Engineer: The target is a phosphopantetheine-binding protein from Streptomyces: MRNGGSLSRAQFERVFHRLLTAALAAQDVPEDGTTLADAGLDSFRTLALMMDMEEEFNFLWPATTMANATRSLSVTRLREEVWDLLERGES

The starting design is a 70-residue minibinder: SEEEREIREKRKRYLAQLRQQVTTPKTIRHAEKAAELFERFAAEEKDPRSKRQFEVKAEAFREALREARA

Predicted structure:
């Protein structure tokens, strides 16, 4: 997903979960509602994951979202925030 | 002061974590971006306590980078 253009929700979810499981060194996607901290990510690895998402999906996180990433960000909330930003970035 | 001592101890612990993680070209690149990010957060933050916490994180990333490049 390095080029511009629309992607489907299914393609988005597949790429999102690939990045997430790589960051966790895990085989399974955590349950919805699990925080990144509870899934095993410390603050740096959480930021690294979010930065990987910026590169993969070609967007920039709002500063407040990045500032709060290390406290209790859930997998579900992260996934939805990325999707919302991608939809807003499509004119 | 006691608040300043607490900040120094948090920075020390955070740096110790980063030294173990900033070890490859990819994690060095992530640490560079993180330092810039926290510096930006600190510049934009109006609450003095939060601003200082972002500055402390940025400083820890810069120190870890210096050591990784040595």
């Amino acid at each position: 997903m390095r080029n511009g253009g629309s992607l489907s929700r299914a393609q988005f979810e597949r790429v999102f979960h690939r990045l997430l499981t790589a960051a966790l060194a895990a085989q399974d996607v955590p349950e919805d509602g699990t925080t990144l901290a509870d899934a095993g990510l410390d603050s740096f690895r959480t930021l690294a994951l979010m930065m990987d998402m910026e590169e993969e999906f070609n967007f920039l996180w709002p500063a407040t979202t990045m500032a709060n990433a290390t406290r209790s960000l859930s997998v579900t909330r992260l996934r939805e925030e990325v999707w919302d930003l991608l939809e807003r970035g499509e004119s | 002061s006691e608040e300043e001592r607490e900040i120094r101890e948090k920075r020390k612990r955070y740096l110790a974590q980063l030294r173990q993680q900033v070890t490859t070209p990819k994690t060095i690149r992530h640490a560079e971006k993180a330092a810039e990010l926290f510096e930006r957060f600190a510049a934009e933050e109006k609450d003095p306590r939060s601003k200082r916490q972002f500055e402390v994180k940025a400083e820890a990333f810069r120190e870890a980078l210096r050591e990784a490049r040595a």

Which site are we looking at?

Analyst: A mostly helical surface running from the target's Asp42 to Thr70, with both hydrophobic and charged side chains. Every structure and binding outcome here is a computational estimate, with no measurement behind it.

Engineer: What do L18M and F54Y do, in the binder's first and third helices?

Analyst: The starting design has no reliable pose, so Leu18 and Phe54 have no known partners. The variant ranks lower. It is equally hard to place, leaving the reason unknown.

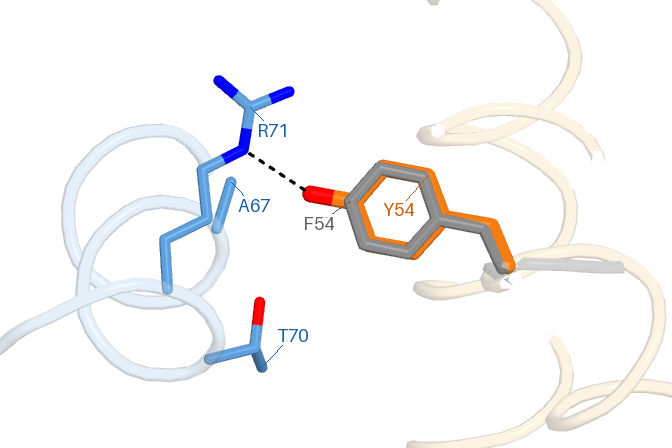
F54Y near target Ala67, Thr70 and Arg71, with the old binder overlaid on the new pose and, as in all close-ups, old side chains gray, new ones orange and target residues blue. These views use one predicted model apiece and draw its polar contacts as dashes; a bond that most other predictions lack is treated as absent in the text.

Engineer: And A31F in the second helix, with F61L in the third?

Analyst: Neither old residue has defined contacts. Predicted binding is weaker, again with no dependable pose to explain it.

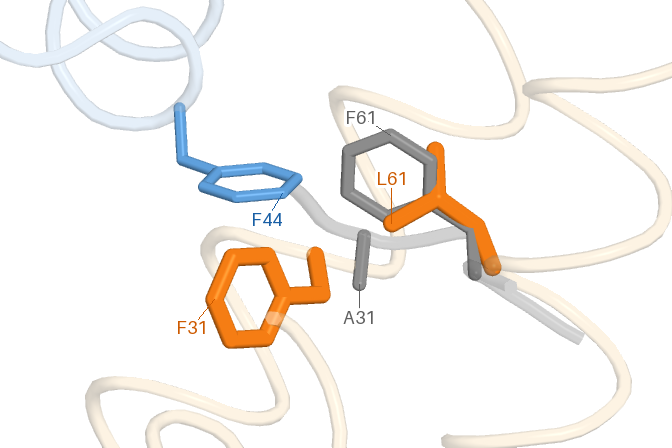
F61L and A31F beside target Phe44.

Engineer: What about Q21Y, F41L and F54Y, one in each helix?

Analyst: Their original partners are also unknown. The predicted effect is negative, and the binder's position stays uncertain.

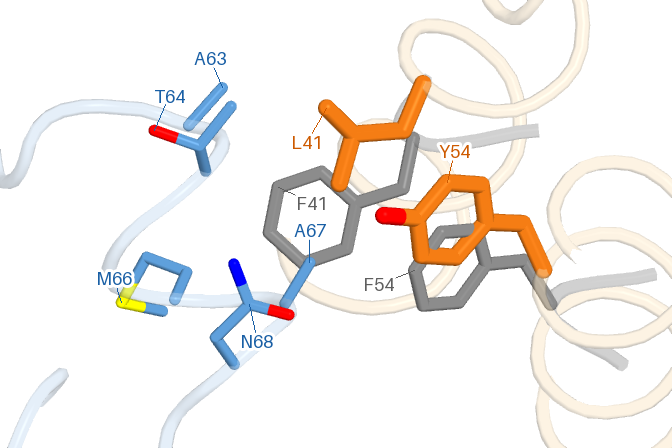
F41L and F54Y near target Ala63, Met66 and Ala67.

Engineer: Suppose the second helix takes H30S and F38M.

Analyst: That replaces two rings with no assigned contacts. This variant is predicted to bind worse than the start, and no trustworthy interface emerges.

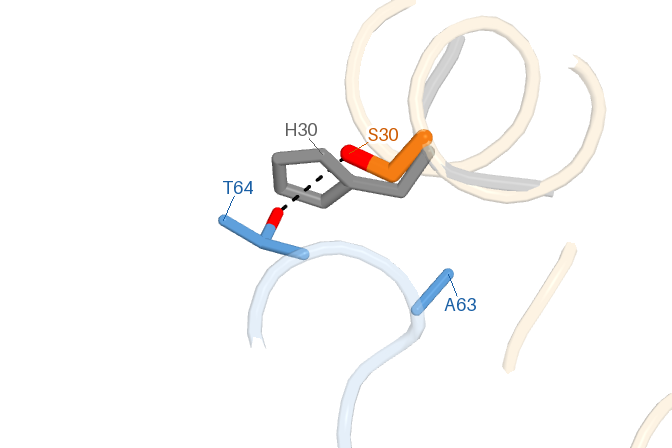
H30S near target Ala63 and Thr64, with the old binder overlaid on the new pose.

Engineer: How about Y14F with A31L?

Analyst: Tyr14 and Ala31, in the first and second helices, have no established partners. The variant ranks higher and becomes the current lead. It has a defined pose, with Leu31 against the target's Phe44 and Phe14 grazing its Ser43. Both mutations add hydrophobic character, which may help, though their effects can't be separated.

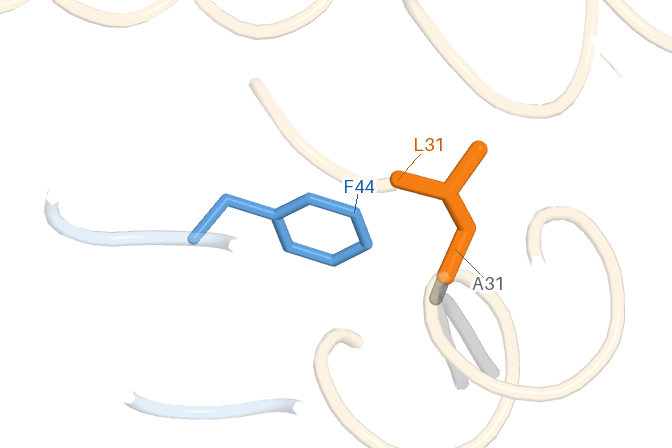
A31L beside target Phe44.

Engineer: From there, L18P and Q21R?

Analyst: Both first-helix residues rest on the target's Phe44, and Gln21 also hydrogen-bonds to its Asp42. Predicted binding is much weaker. The pose becomes unreliable, perhaps because proline, lacking a backbone NH, disrupts the helix.

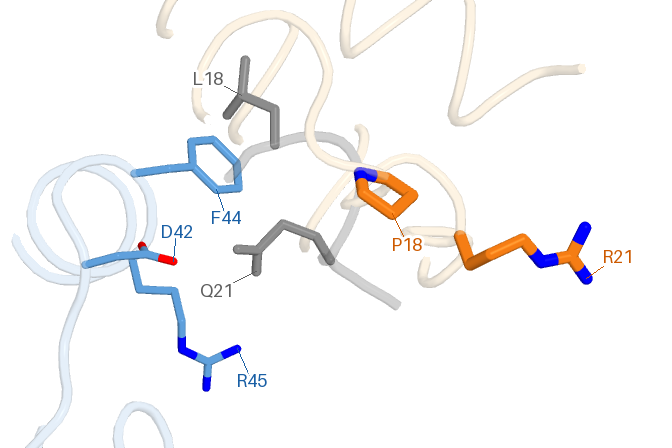
Q21R and L18P near target Asp42, Phe44 and Arg45, with the variant overlaid on the earlier pose.

Engineer: What happens with H30Q, K33R and R40Q along the second helix?

Analyst: His30 lies against the target's Phe44, Ala48 and Met51 and hydrogen-bonds to Asp52. Lys33 leans on Met51, while Arg40 has no stable partner. The predicted effect is strongly positive, making this the current lead.

Gln30 keeps the histidine's contacts, Arg33 stays on Met51 and adds a salt bridge to target Glu54, and Gln40 brushes target Ala63. Elsewhere, the binder's Val22 meets Phe44, its Phe38 meets Leu47, and its Lys26 pairs with Glu55. Arginine's reach plausibly suits this acidic edge, but the three mutations share the credit.

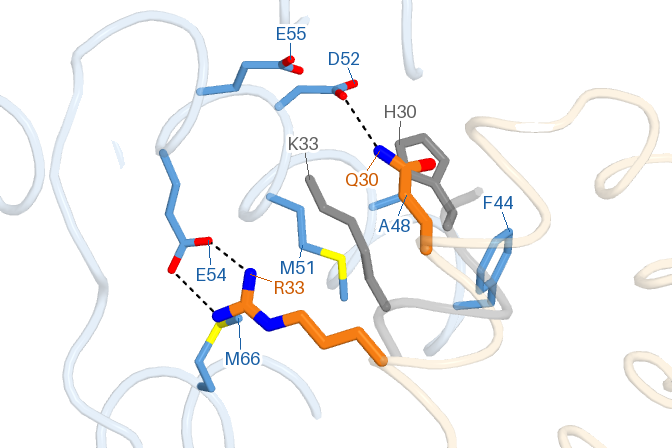
H30Q and K33R among target Phe44, Ala48, Met51, Asp52 and Glu54.

Engineer: And A34F with K57H?

Analyst: Ala34 skims the target's Phe44, Leu47 and Met51, and Lys57, in the third helix, hydrogen-bonds to its Ser43. The variant ranks far lower. No clear pose remains: a ring may not fit where alanine sits, and histidine may fall short of the serine.

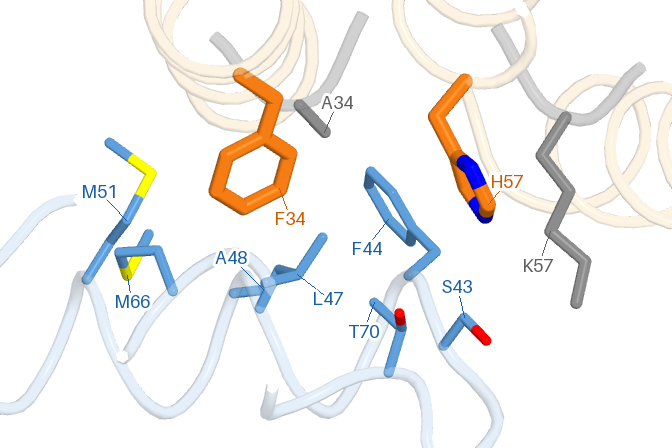
A34F and K57H near target Ser43, Phe44, Leu47 and Met51.

Engineer: What of K26Q, F54I and F61L?

Analyst: Lys26, in the second helix, forms salt bridges with the target's Asp52 and Glu55. The binder's Phe54 grazes target Arg71, and Phe61 contacts target Phe44. This combination is predicted to bind much worse. Its placement is uncertain, and losing the lysine's charge is one possible cause.

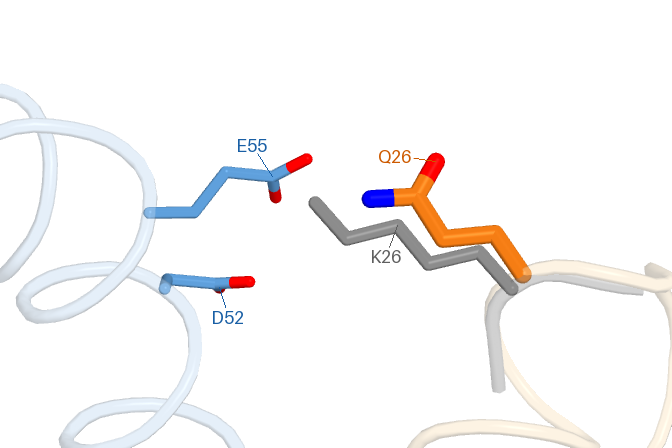
K26Q near target Asp52 and Glu55, with the variant overlaid on the earlier pose.

Engineer: Consider L37I, F41I and F54Q.

Analyst: Leu37 lightly touches the target's Leu47, Met51 and Met66, Phe41 covers its Met66 and Ala67, and the binder's Phe54 just reaches Arg71. Predicted binding is weaker. Ile37 settles on Met66, Ile41 shifts to target Thr64 and Ala67, and Gln54 has no lasting contact. Binder Phe14 gains Phe44, but Val22 loses it, and Gln21 leaves target Asp42 and Arg45. The altered packing may unsettle the binder's far end.

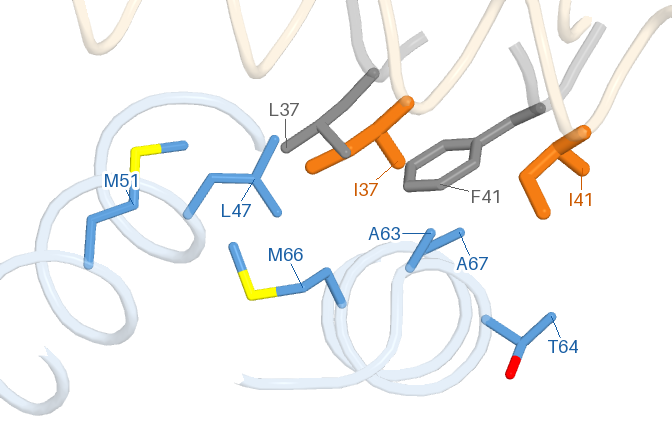
F41I and L37I near target Leu47, Met51, Thr64, Met66 and Ala67.

Engineer: What if L31A restores the alanine, together with F61L?

Analyst: Leu31 and Phe61 both press on the target's Phe44. The variant ranks higher and is now the current lead. Both smaller residues keep that contact and binder Phe14 joins them, although Lys26 loses target Glu55. Less bulk may let the ring nestle better. Evidently Leu31 isn't required, and F61L can work despite appearing in two lower-ranked variants.

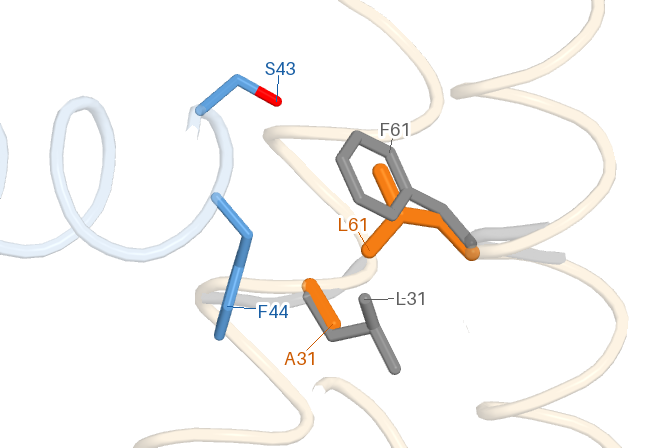
F61L and L31A beside target Ser43 and Phe44.

Engineer: How do R33Y, L37R and F41E fare?

Analyst: Arg33 holds the target's Met51 and Glu54, Leu37 now sits on its Met66, and Phe41 spans Met66 and Ala67. The predicted effect is strongly negative. The binder docks differently: Tyr33 brushes target Asp42, and Glu41 pairs with target Arg45, which also has the like-charged Arg37 nearby. Charges probably suit the original hydrophobic patch poorly.

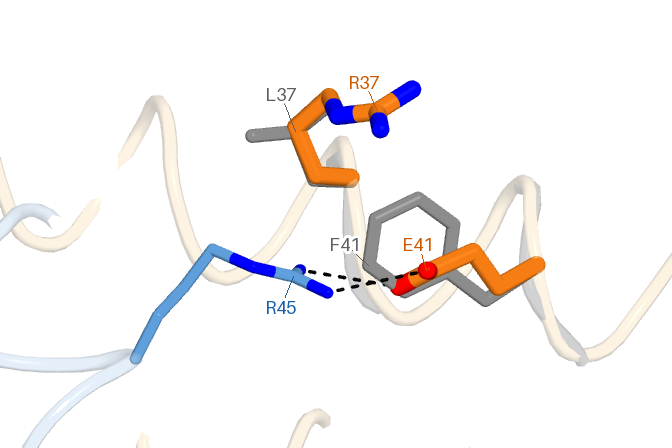
F41E and L37R near target Arg45, with the old binder overlaid on the new pose.

Engineer: And Q17N, Q21N and E44N?

Analyst: Gln17, in the first helix, grazes the target's Asp42. Gln21 hydrogen-bonds to that aspartate and touches target Phe44 and Arg45. The binder's Glu44, in the second helix, has no steady partner. Predicted binding is stronger, so all three join the current lead. Asn17 still grazes Asp42, Asn21 keeps only Arg45, and Asn44 remains unengaged. These contacts don't explain the gain.

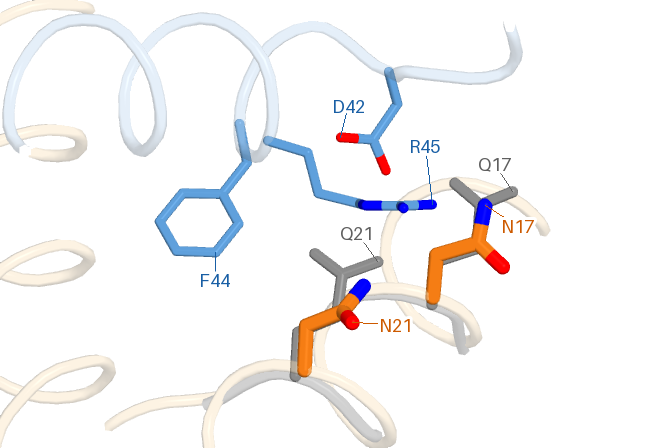
Q21N and Q17N near target Asp42, Phe44 and Arg45.

Engineer: What about V22F, Q30M and R33K?

Analyst: Val22, in a loop, touches the target's Phe44. Gln30 contacts its Phe44, Ala48, Met51 and Asp52, and Arg33 its Met51 and Glu54. The variant ranks much lower. Phe22 keeps Phe44, but Met30 retains only Ala48 and Met51, Lys33 only Met51, and binder Asn21 leaves Arg45. Losing both the hydrogen bond and the salt bridge at the acidic edge likely contributes.

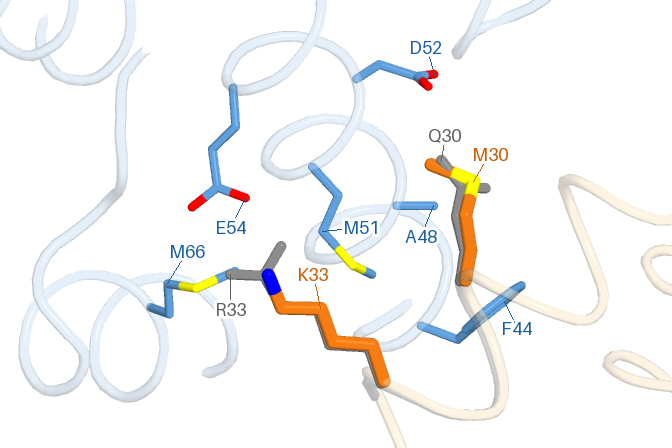
Q30M and R33K among target Phe44, Ala48, Met51, Asp52 and Glu54.

Engineer: Suppose the third helix takes F54M and L61F.

Analyst: The binder's Phe54 now skims target Thr70, while Leu61 lies on target Phe44. This pair is predicted to bind far worse. Met54 grazes target Arg71 and Phe61 keeps Phe44, but binder Phe14 and Ala34 lose that ring, and Asn21 loses Arg45. Crowding by Phe61 is plausible, though F54M could matter too.

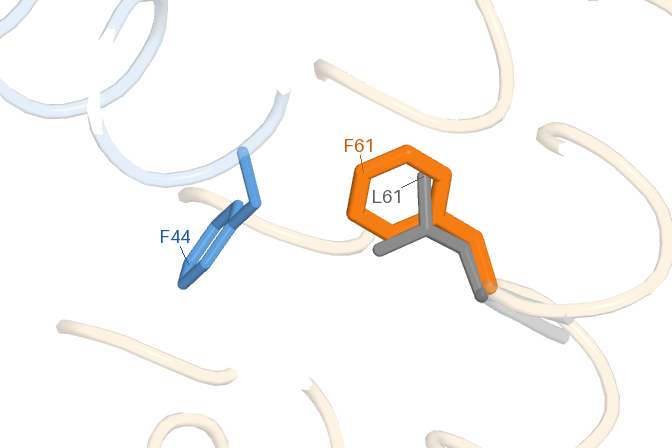
L61F beside target Phe44.

Engineer: What comes of N17D, K26R and F41L?

Analyst: Asn17 borders the target's Asp42, Lys26 pairs with its Asp52, and Phe41 covers its Met66 and Ala67. Predicted binding is much weaker. Arg26 reaches both Asp52 and Glu55, but Asp17 puts a negative charge beside Asp42, and Leu41 keeps only Ala67. Binder Phe38 and Lys57 also stop packing against target Ser43. Repulsion and lost packing may outweigh the extra salt bridge.

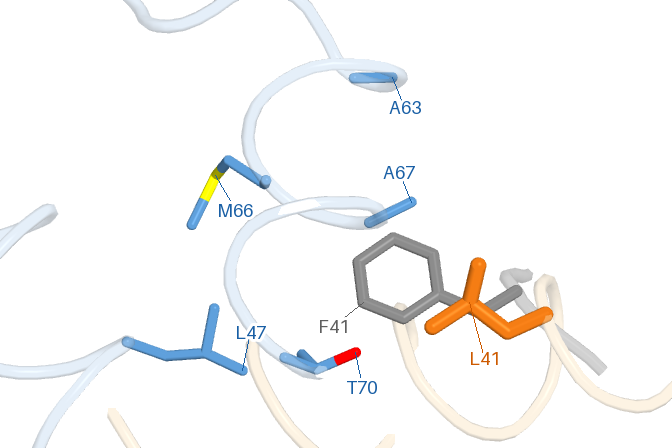
F41L near target Leu47, Met66 and Ala67.

Engineer: And L18M with L37S?

Analyst: Leu18 rests on the target's Phe44 and Leu37 on its Met66. The variant ranks far below the current lead. Met18 keeps Phe44, but Ser37 merely brushes target Leu47. Binder Asn17 gains a hydrogen bond to Asp42, while Phe14 loses Asp42 and Phe44, and Phe38 loses Thr70. Serine is probably too small and polar to cover the methionine.

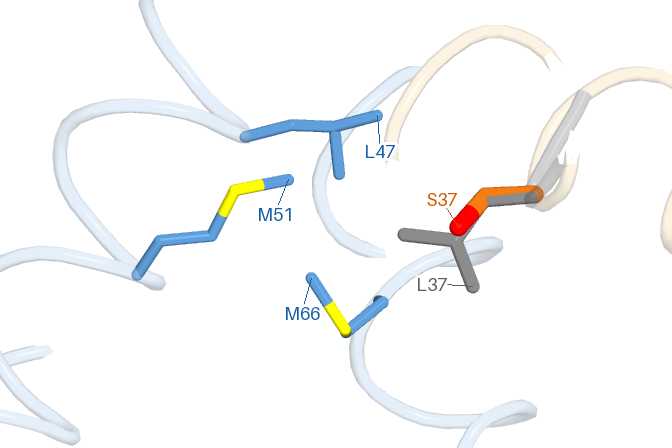
L37S near target Leu47, Met51 and Met66.

Engineer: Which design is best overall?

Analyst: The one carrying Y14F, Q17N, Q21N, H30Q, K33R, R40Q, E44N and F61L. It ranks far above the start and has a confidently predicted interface.

Its sequence is: SEEEREIREKRKRFLANLRQNVTTPKTIRQAERAAELFEQFAANEKDPRSKRQFEVKAEALREALREARA

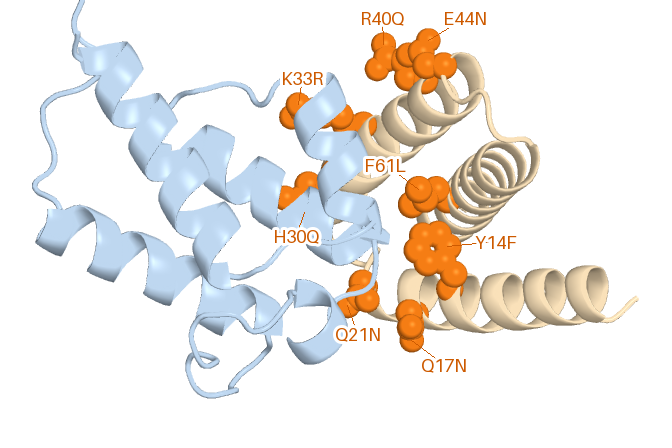
The final complex, with the target pale blue, the binder pale orange and side chains that differ from the start as orange spheres.

Engineer: So what does this target want from a binder?

Analyst: The predictions favor a hydrophobic pocket around the target's Phe44, lined by the binder's Phe14, Leu18, Val22, Ala31, Ala34 and Leu61, with small side chains at 31 and 34. Binder Leu37, Phe38 and Phe41 supply larger nonpolar groups across the target's Leu47, Met66, Ala67 and Thr70.

At the edges, they favor positive or hydrogen-bonding side chains: binder Lys26 and Gln30 for target Asp52, Arg33 for Glu54, and Lys57 for Ser43. Gln30 and Arg33 also cover target Met51, and Asn21 rests on Arg45.

They argue against proline in the first helix, extra bulk around Phe44, charged or small polar residues over Met66, and an acid beside Asp42. Since every variant combines mutations, each single-position preference remains an inference.